# Reading a nanobody interface on a Kingella kingae regulator

A histidine sits on a helix near the start of the target chain, its ring available for both packing and hydrogen bonding. Nearby lie a short strand and a helical face studded with glutamates. The target is the hydrogen peroxide-inducible genes activator from Kingella kingae, possibly just one domain of it, and the binder is a nanobody of 115 residues.

Target sequence: MDITQLKAFITVAHTQNLTQAAEKLFLSQPAVSAQIKAIENDVGTPLFTRTNNGMQLTRAGEVLLPEAESLLQHKHRLEVFAQTLSEHYVQNIQLGLIHPINSNKVSVLTQHIMQT

Starting nanobody: QVQLVESGGALVQPGGSLRLSCAASGFTVRDSSMRWYRQAPGKEREWVAGMYYARNYKSYEDSVKGRFTISRDDARNTVYLQMNSLKPEDTAVYYCNVQSKRNYWGQGTQVTVSS

Folding the sequences together gives this model.
């Protein structure tokens, strides 16, 4: 199960249409279908039912969808954060500030003072 | 039989707000995954927002995130799309959809955002 398969799963879940999902993903329809088959094999159960009106989520697909989207959102947040690492590191070195705030230690001390 | 009836579409100025309604019959909205789609002239129908049965999970297309909110009223068996900060690009016919034994669609409601 990889990110490409999860993106295919999410896109088909929203569009309910392999052709439209393929267009959004810049893939062929057979390639999208193969990605869906691969993730279904990994999960061990169908995530879609093919109908006359398109691709419908199964119950398993509906349960997986929020987890799959949460993972991709977290990946995006990590990528944004990673892009700032050189900025933070360079800025801290340029200012002569190496002051990692250990927020756990500060929070524990703060809470202790507040409770006493 | 499953029926979906959209309403609330109107002509509004940019920056305005509308609330679309999708009255459902023949099934229980609470137990279903409900979606909103839109179709602009000359374009394919595209997904806008969904409220999925599992965990009442809500998801939005990137271009409407933060401006549109999907919700439902279980007592009225109705799904809503609150649309704020409307842009000319939001001009489309908006369709409600439910996935049950098959996909069902409403007739659509026209939203026009123009000066």
């Amino acid at each position: 199960m990889d990110i490409t398969q999860l993106k295919a799963f999410i896109t088909v879940a929203h569009t309910q249409n392999l052709t439209q999902a393929a267009e959004k993903l810049f893939l062929s329809q057979p390639a999208v279908s193969a990605q869906i088959k691969a993730i279904e094999n990994d999960v061990g159960t169908p995530l879609f039912t093919r109908t006359n009106n398109g691709m419908q989520l199964t119950r398993a697909g509906e349960v997986l969808l929020p987890e799959a989207e949460s993972l991709l959102q977290h990946k995006h947040r990590l990528e944004v954060f990673a892009q700032t690492l050189s900025e933070h590191y360079v800025q801290n070195i340029q200012l002569g500030l190496i002051h990692p705030i250990n927020s756990n230690k500060v929070s524990v001390l703060t809470q202790h003072i507040m409770q006493t | 039989q499953v029926q979906l009836v959209e309403s609330g579409g109107a002509l509004v100025q940019p920056g305005g707000s509308l609330r679309l309604s999708c009255a459902a019959s023949g099934f229980t909205v609470r137990d279903s995954s409900m979606r909103w789609y839109r179709q602009a002239p000359g374009k394919e129908r595209e997904w806008v927002a969904g409220m999925y049965y599992a965990r009442n999970y809500k998801s939005y297309e990137d271009s409407v995130k933060g401006r549109f909110t999907i919700s439902r009223d279980d007592a009225r068996n109705t799904v809503y799309l609150q649309m704020n900060s409307l842009k000319p690009e939001d001009t489309a016919v908006y369709y409600c959809n439910v996935q049950s034994k098959r996909n069902y669609w409403g007739q659509g409601t026209q939203v026009t955002v123009s000066s």

Every structure and outcome here comes from a prediction model, so the effects on binding are plausible estimates and not measurements. Residues are numbered sequentially along each chain, without an antibody numbering scheme. Each design applies edits to the incumbent, the best design so far, and is compared with it.

## CDR2 and the helical face

What happens with glycine in place of the binder's Tyr52, in CDR2? Predicted affinity decreases sharply. The tyrosine hydrogen-bonds to the target's His14 and rests against His14, Leu57 and Leu65, whereas the glycine design has no reliable pose. Removing the ring probably empties a partly hydrophobic patch, and Tyr52 stays.

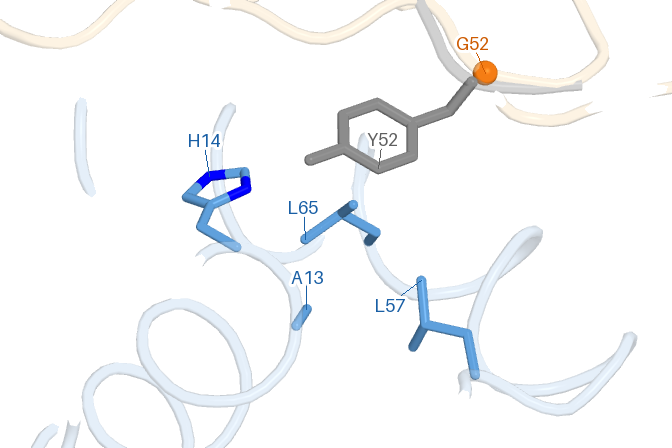
Glycine in place of Tyr52 near the target's His14, Leu57 and Leu65, with the old side chain gray, the new residue orange and the target blue. Here and below, any dashes link polar atoms that lie close in one sampled model; the description keeps to bonds found in a majority of the models.

How does the nanobody fare with methionine in place of Tyr52 and glutamate in place of Tyr57, both in CDR2? It underperforms badly in silico and is set aside. Tyr57 lies against the target's Pro66 and Glu69 and hydrogen-bonds to the latter, but the edited binder cannot be placed with confidence. Methionine lacks the ring of Tyr52, and the new glutamate could repel Glu69, so either edit may be responsible.

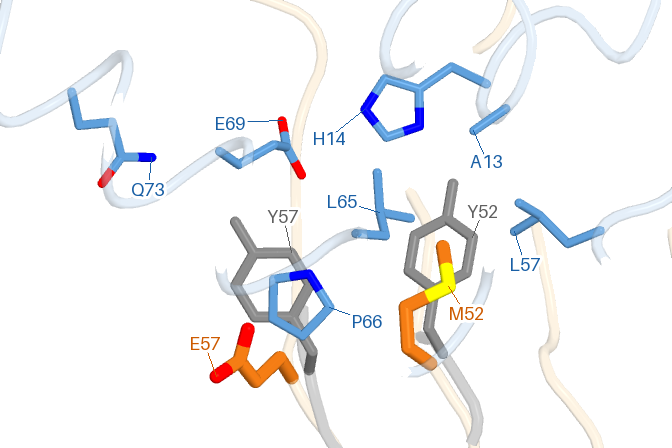
Methionine at 52 and glutamate at 57, with the target's His14, Leu65, Pro66 and Glu69.

What follows from phenylalanine in place of Tyr53 and glycine in place of Tyr57, together with glycine in place of Ser100 and tryptophan in place of Arg102 in CDR3? The predicted effect is neutral, and the incumbent remains. Phe53 still touches the target's Arg59 and adds Val63, but loses the backbone hydrogen bond to Glu62. Gly57 makes no lasting contact, Gly100 bonds through its backbone to the target's Gln56, and Trp102 only grazes that residue, as the arginine does.

The pose also shifts, taking the binder's Arg35 off the target's Ala13 and Gln16 and bringing framework Tyr37 and Glu44 against the target's His14 and Gln20. Gains and losses seem to cancel, and in this setting the ring at 57 is dispensable.

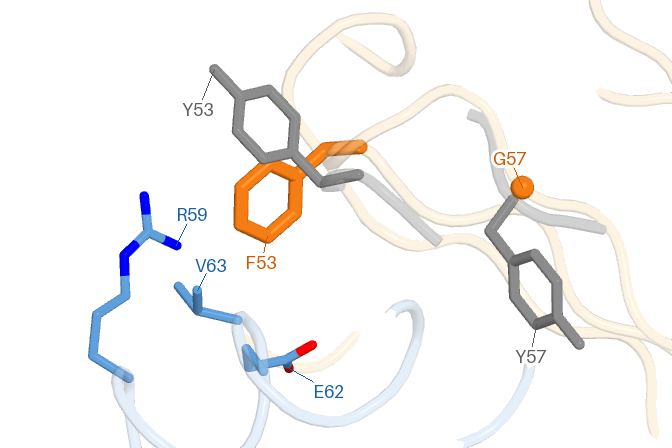
Phenylalanine at 53 and glycine at 57, with the target's Arg59, Glu62 and Val63.

What about tyrosine in place of Ser33 in CDR1, serine in place of Tyr52, threonine in place of Tyr57 and leucine in place of Ser100? The predicted effect is strongly negative, so none is kept. In the incumbent, Ser33 hydrogen-bonds to the target's Glu62, both tyrosines lie on the helical face, and Ser100 hardly reaches the target. The new design has no dependable pose. Losing Tyr52 is a likely cause given the glycine result, though the other edits may contribute.

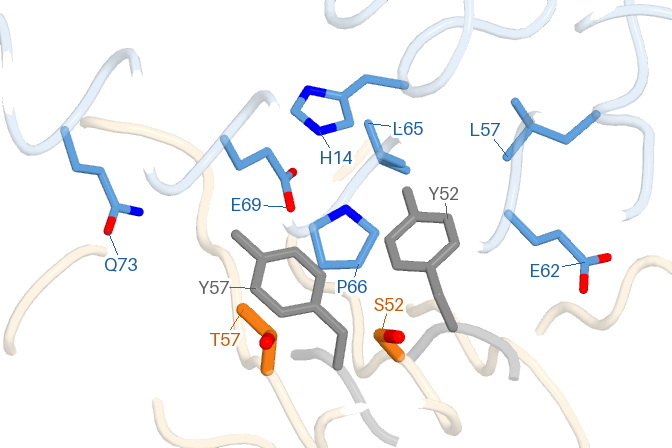
Serine at 52 and threonine at 57, with the target's His14, Leu65, Pro66 and Glu69.

## CDR3 and the region around the strand

How does asparagine in place of Gln99, in CDR3, compare? Predicted affinity increases, and this design becomes the incumbent. The glutamine lies along the target's strand at Gln56 and Leu57, bonding to the Leu57 backbone. Asparagine instead touches Gln16 and Gln56, with a hydrogen bond to Gln16 and another from its own backbone to Gln56. The same amide on a shorter stalk appears to fit these polar neighbours better.

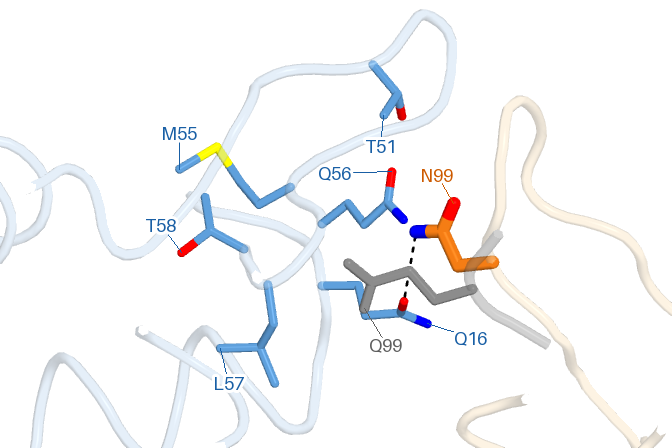
Asparagine in place of Gln99, with the target's Gln16, Gln56 and Leu57.

What is the effect of arginine in place of Ala54, in CDR2, with serine in place of Arg102? The design underperforms in silico and is dropped. Ala54 nestles against the target's Glu62 and Val63 and bonds to Glu62 through its backbone, while Arg54 holds no lasting contact despite the acid nearby. Ser102 just brushes the target's Gln56, where the arginine has no regular partner.

The binder's Glu44 and Asn103 gain hydrogen bonds, but Tyr52 comes off the target's His14 and Leu57, and Tyr53 loses its bond to Glu62. A long, charged side chain at 54 may unseat CDR2, although it is not tested alone.

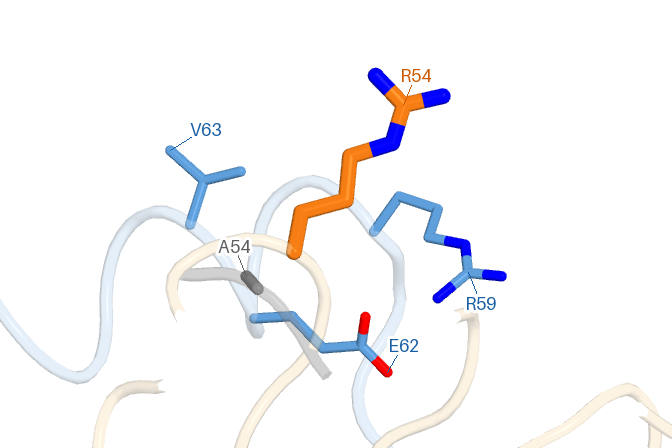
Arginine in place of Ala54, with the target's Arg59, Glu62 and Val63.

## CDR1, CDR2 and the glutamates

What comes of methionine in place of Arg35 in CDR1, arginine in place of Tyr57 and lysine in place of Ser59 in CDR2, and arginine in place of Lys101 in CDR3? Predicted affinity decreases steeply, and the incumbent stands. No convincing pose emerges. Methionine cannot reproduce the hydrogen bonds from Arg35 to the target's Gln16 and Ala13 backbone. Tyr57 and Ser59, which both bond to the target's Glu69, are also replaced, while Lys101 is only marginally involved. Adding positive charge opposite an acidic helix is not enough here.

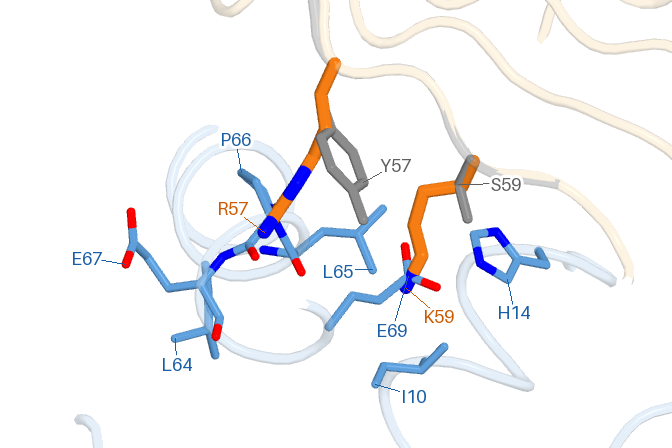
Arginine at 57 and lysine at 59, with the target's Leu65, Pro66, Glu67 and Glu69.

Now consider asparagine in place of Ser33 with serine in place of Arg102: what is the result? The predicted effect is positive, and both edits are carried forward. Asn33 hydrogen-bonds to the target's Glu62 just as serine does, and Ser102 makes only a glancing contact with Gln56, where arginine has no stable one.

The larger change is a shift in pose. The binder's Arg35 leaves the target's Ala13 and Gln16 to form a salt bridge with Glu62, Arg55 settles against the target's Glu67, and Asn99 gains a hydrogen bond to Gln56. This rearrangement plausibly explains the gain, but neither edit can claim it alone.

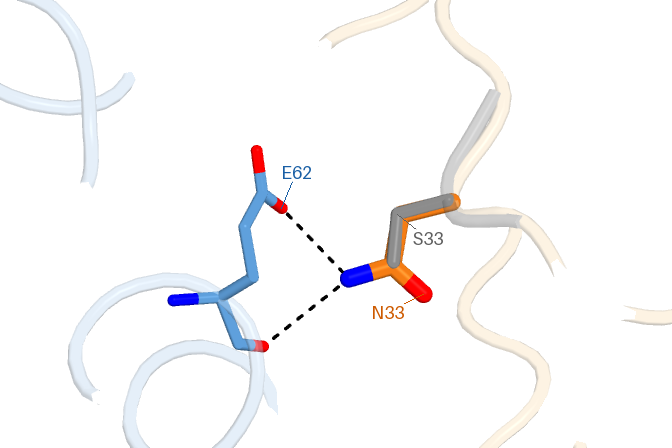
Asparagine in place of Ser33, with the target's Glu62.

What happens with phenylalanine in place of Arg35, leucine in place of Tyr52, glycine in place of Arg55 in CDR2 and tyrosine in place of Asn103 in CDR3? This design underperforms by a wide margin in silico and is discarded. Its placement is uncertain. The edits remove the salt bridges from Arg35 to the target's Glu62 and from Arg55 to Glu67, the ring covering Leu65 and Pro66, and the amide that bonds to Gln16. With so much altered, no single cause can be assigned.

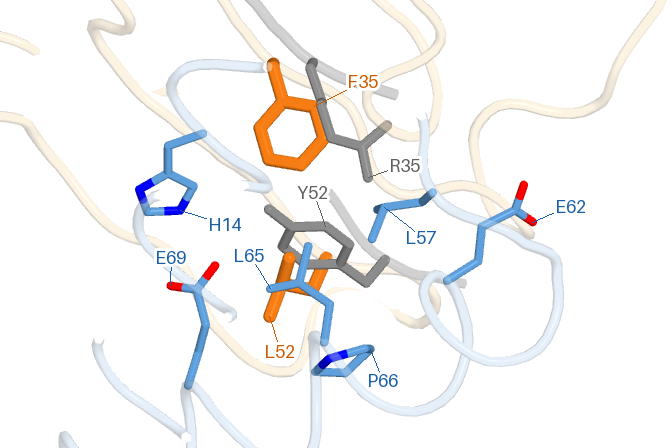
Leucine at 52 and phenylalanine at 35, with the target's Glu62, Leu65 and Pro66.

## CDR2 along the helix

Does threonine in place of Ser59 alter the picture? Predicted affinity is essentially unchanged, so serine stays. Its hydrogen bond to the target's Glu69 gives way to simple packing by threonine. The binder's Tyr52 also gains contact with Glu69, while Tyr57 comes off the target's Pro66. A small side chain can apparently serve here without the hydrogen bond.

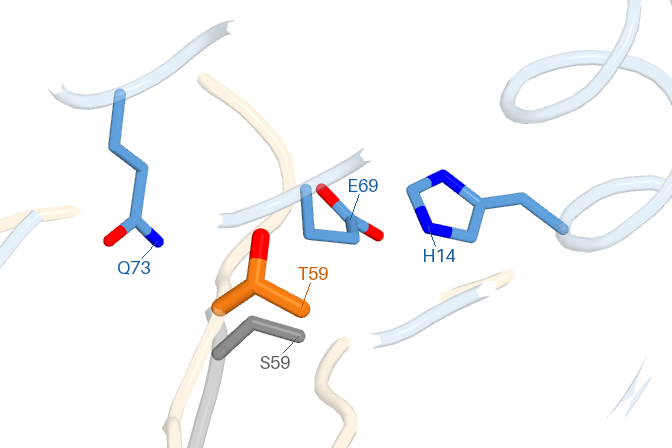
Threonine in place of Ser59, with the target's His14, Glu69 and Gln73.

How does arginine in place of Tyr52 fare? The predicted effect is strongly negative, and tyrosine is retained. In the current pose the ring covers the target's Leu65 and Pro66, whereas the arginine design finds no trustworthy pose. Although glutamates flank this patch, the patch itself is nonpolar and probably suits a flat ring better than a flexible, charged chain.

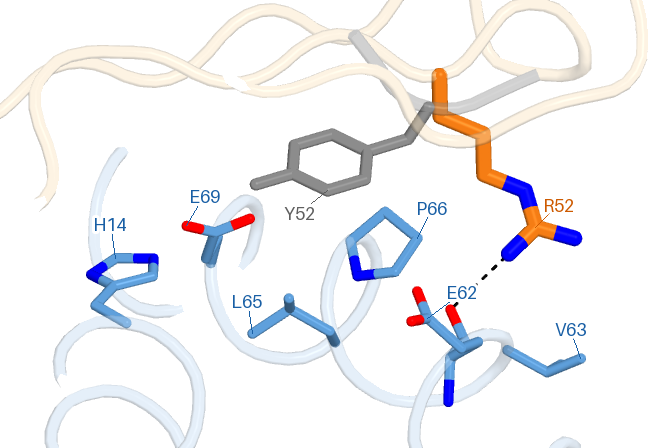
Arginine in place of Tyr52, with the target's Glu62, Leu65, Pro66 and Glu69.

And lysine in place of Ser59, on its own? Predicted affinity decreases greatly, leaving the incumbent in place. Lysine leans on the target's Glu69 but neither keeps the serine's hydrogen bond nor forms a salt bridge. Since threonine gives up that bond without a penalty, the length or charge of lysine is the likelier problem.

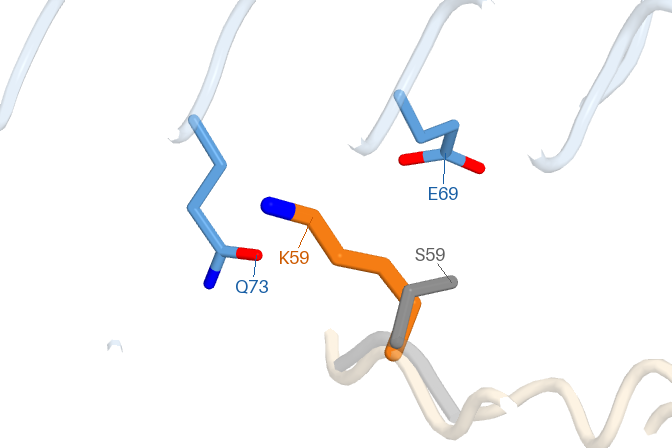
Lysine in place of Ser59, with the target's Glu69 and Gln73.

What about arginine in place of Ala54 with glycine in place of Asn103? The pair underperforms severely in silico and is not kept. Ala54 has no regular contact in this incumbent, but Asn103 hydrogen-bonds to the target's Gln16 and rests on Gln56. The edited design has no reliable pose, which could reflect the missing amide, the bulky arginine or both.

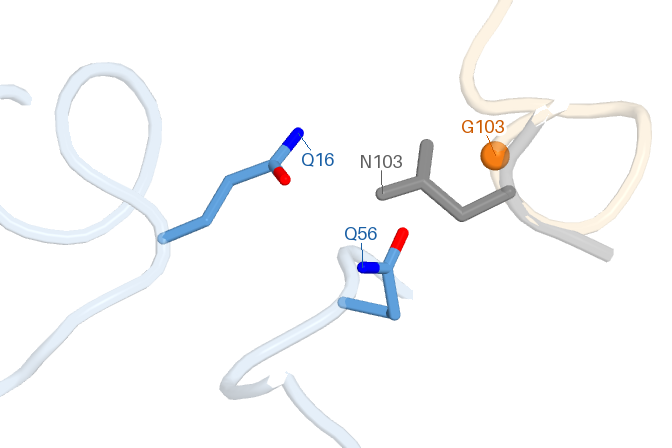
Glycine in place of Asn103, with the target's Gln16 and Gln56.

What follows from isoleucine in place of Ala54, serine in place of Tyr57, threonine in place of Lys58 and glycine in place of Lys101? The design outperforms the incumbent in silico and replaces it. Ile54 reaches the target's Val63, a hydrophobic pairing that alanine does not make in this pose. Ser57 only skims the target's Pro66, giving up the tyrosine's packing on Pro66, Glu69 and Ser70 and its hydrogen bond to Gln73. Thr58 and Gly101, like the lysines they replace, make little contact.

Meanwhile, the binder's Tyr52 extends onto the target's Glu69, and Arg55 gains a hydrogen bond to Ser70. Trimming position 57 may let these neighbours settle closer, but the credit belongs to the edits as a group.

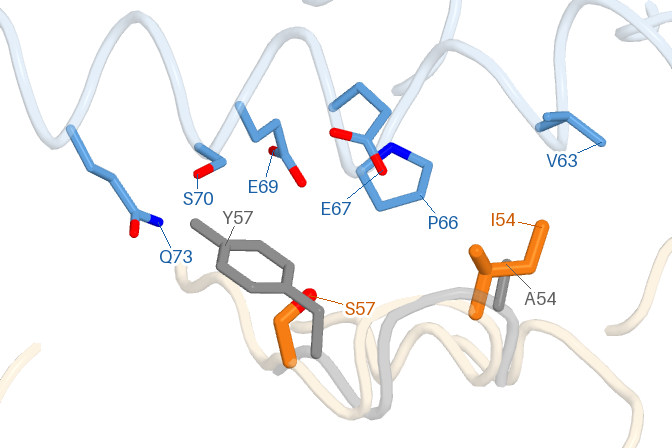
Serine at 57 and isoleucine at 54, with the target's Val63, Pro66, Glu69 and Ser70.

## CDR3 and the surrounding loops

How does the binder respond to tyrosine in place of Arg55, arginine in place of Ser59, valine in place of Asn99 and alanine in place of Asn103? Predicted affinity decreases drastically, and the edits are dropped. The model cannot settle on a pose. The binder loses the groups that form a salt bridge with the target's Glu67 and hydrogen-bond to Ser70, Glu69, Gln56, Glu62 and Gln16. Arg59 in the binder may also share the difficulty of lysine there, though the effects cannot be separated.

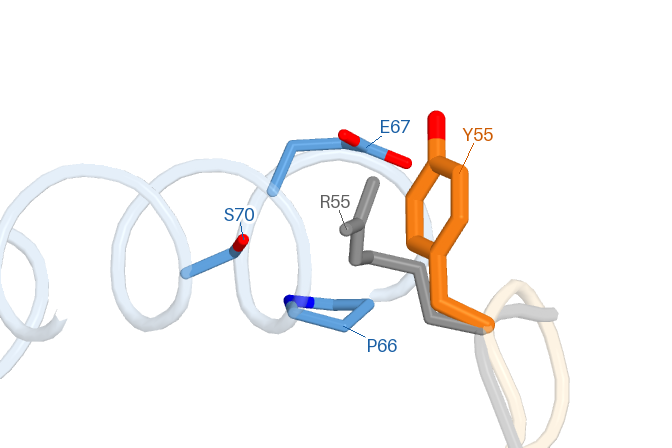
Tyrosine in place of Arg55, with the target's Pro66, Glu67 and Ser70.

What does phenylalanine in place of Asn99 do? The predicted effect is large and negative, so asparagine stays. It now hydrogen-bonds to the target's Gln56, Glu62 and Leu57 backbone, whereas phenylalanine merely rests against Glu62. Framework Tyr37 also loses its packing on the target's His14. A nonpolar ring presumably leaves these polar partners unsatisfied.

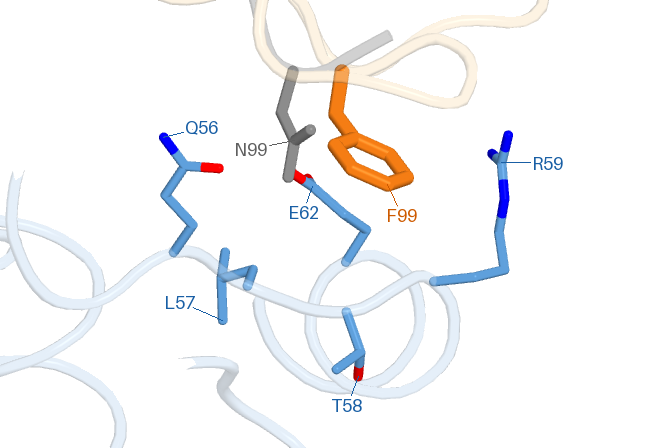
Phenylalanine in place of Asn99, with the target's Gln56, Leu57 and Glu62.

How does tyrosine in place of Asn99 compare with the incumbent? It underperforms heavily in silico and is set aside. The asparagine's bonds to the target's strand and Glu62 give way to an uncertain pose. Tyrosine offers a hydroxyl, but probably holds it too far out. With glutamine also trailing asparagine earlier, the site seems to favor a short polar side chain.

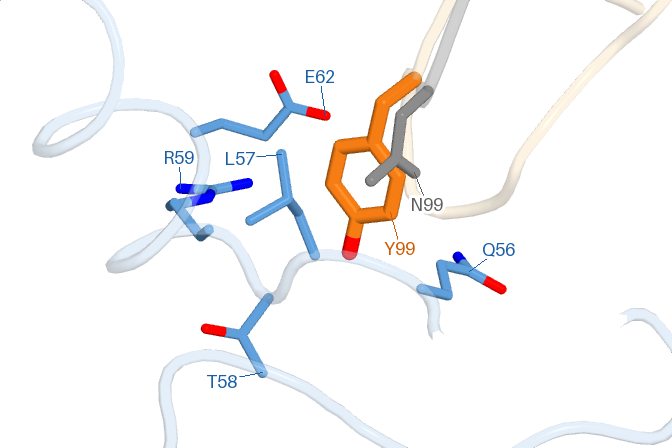
Tyrosine in place of Asn99, with the target's Gln56, Leu57 and Glu62.

What happens with serine in place of Arg30, in CDR1, and valine in place of Ser100? Predicted affinity holds level, and the incumbent stays. Neither position keeps in touch with the target before or after editing, which probably explains the tolerance. A new backbone hydrogen bond from the binder's Gly101 to the target's Gln56 brings no evident advantage.

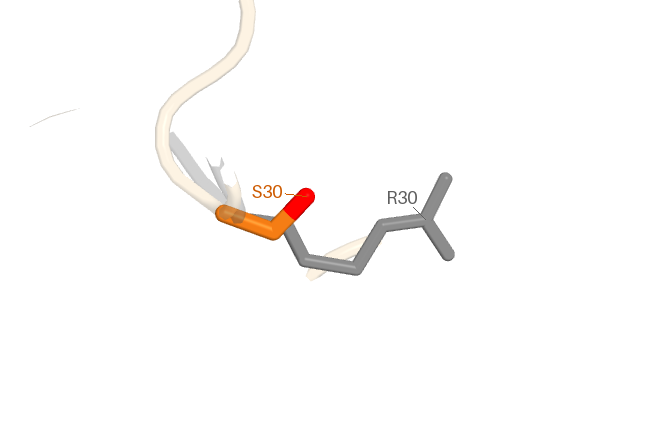
Serine in place of Arg30, with no target residue close enough to be drawn.

## The whole interface

The best design carries Asn33, Ile54, Ser57, Thr58, Asn99, Gly101 and Ser102. It far outperforms the starting nanobody in silico, and its interface is predicted with confidence.

Final nanobody: QVQLVESGGALVQPGGSLRLSCAASGFTVRDSNMRWYRQAPGKEREWVAGMYYIRNSTSYEDSVKGRFTISRDDARNTVYLQMNSLKPEDTAVYYCNVNSGSNYWGQGTQVTVSS

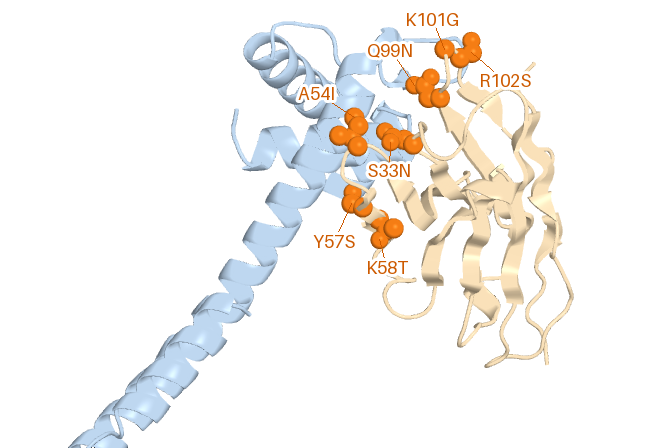
The final complex, with the target pale blue, the binder pale orange and the side chains that differ from the start shown as orange spheres.

The predictions favor a binder that covers the target's Leu65 and Pro66 with Tyr52 and meets the surrounding glutamates with well-placed polar groups. Asn33 and Arg35 engage the target's Glu62, Arg55 pairs with Glu67, and a small serine or threonine at 59 faces Glu69. Isoleucine at 54 suits the target's Val63, although that edit and Asn33 are only tested alongside others.

Beside the strand, the predictions favor a short amide at binder position 99, bonding to the target's Gln56, Glu62 and Leu57 backbone. Asn103 bonds to the target's Gln16. The framework contributes too, with Tyr37 and Trp47 against the target's His14 and Glu44 on Gln20, though Glu44 also sits near the like-charged Glu23. Binder positions 30, 57, 100 and 102 appear more forgiving.

The clearest things to avoid, on these predictions, are replacing Tyr52, putting an aromatic ring at 99 and putting a long basic side chain at 59. Arginine at 54 and the loss of Asn103 are also suspect, though neither is isolated. Acidic as this surface is, the predictions favor positive charge only where it can make a well-placed contact.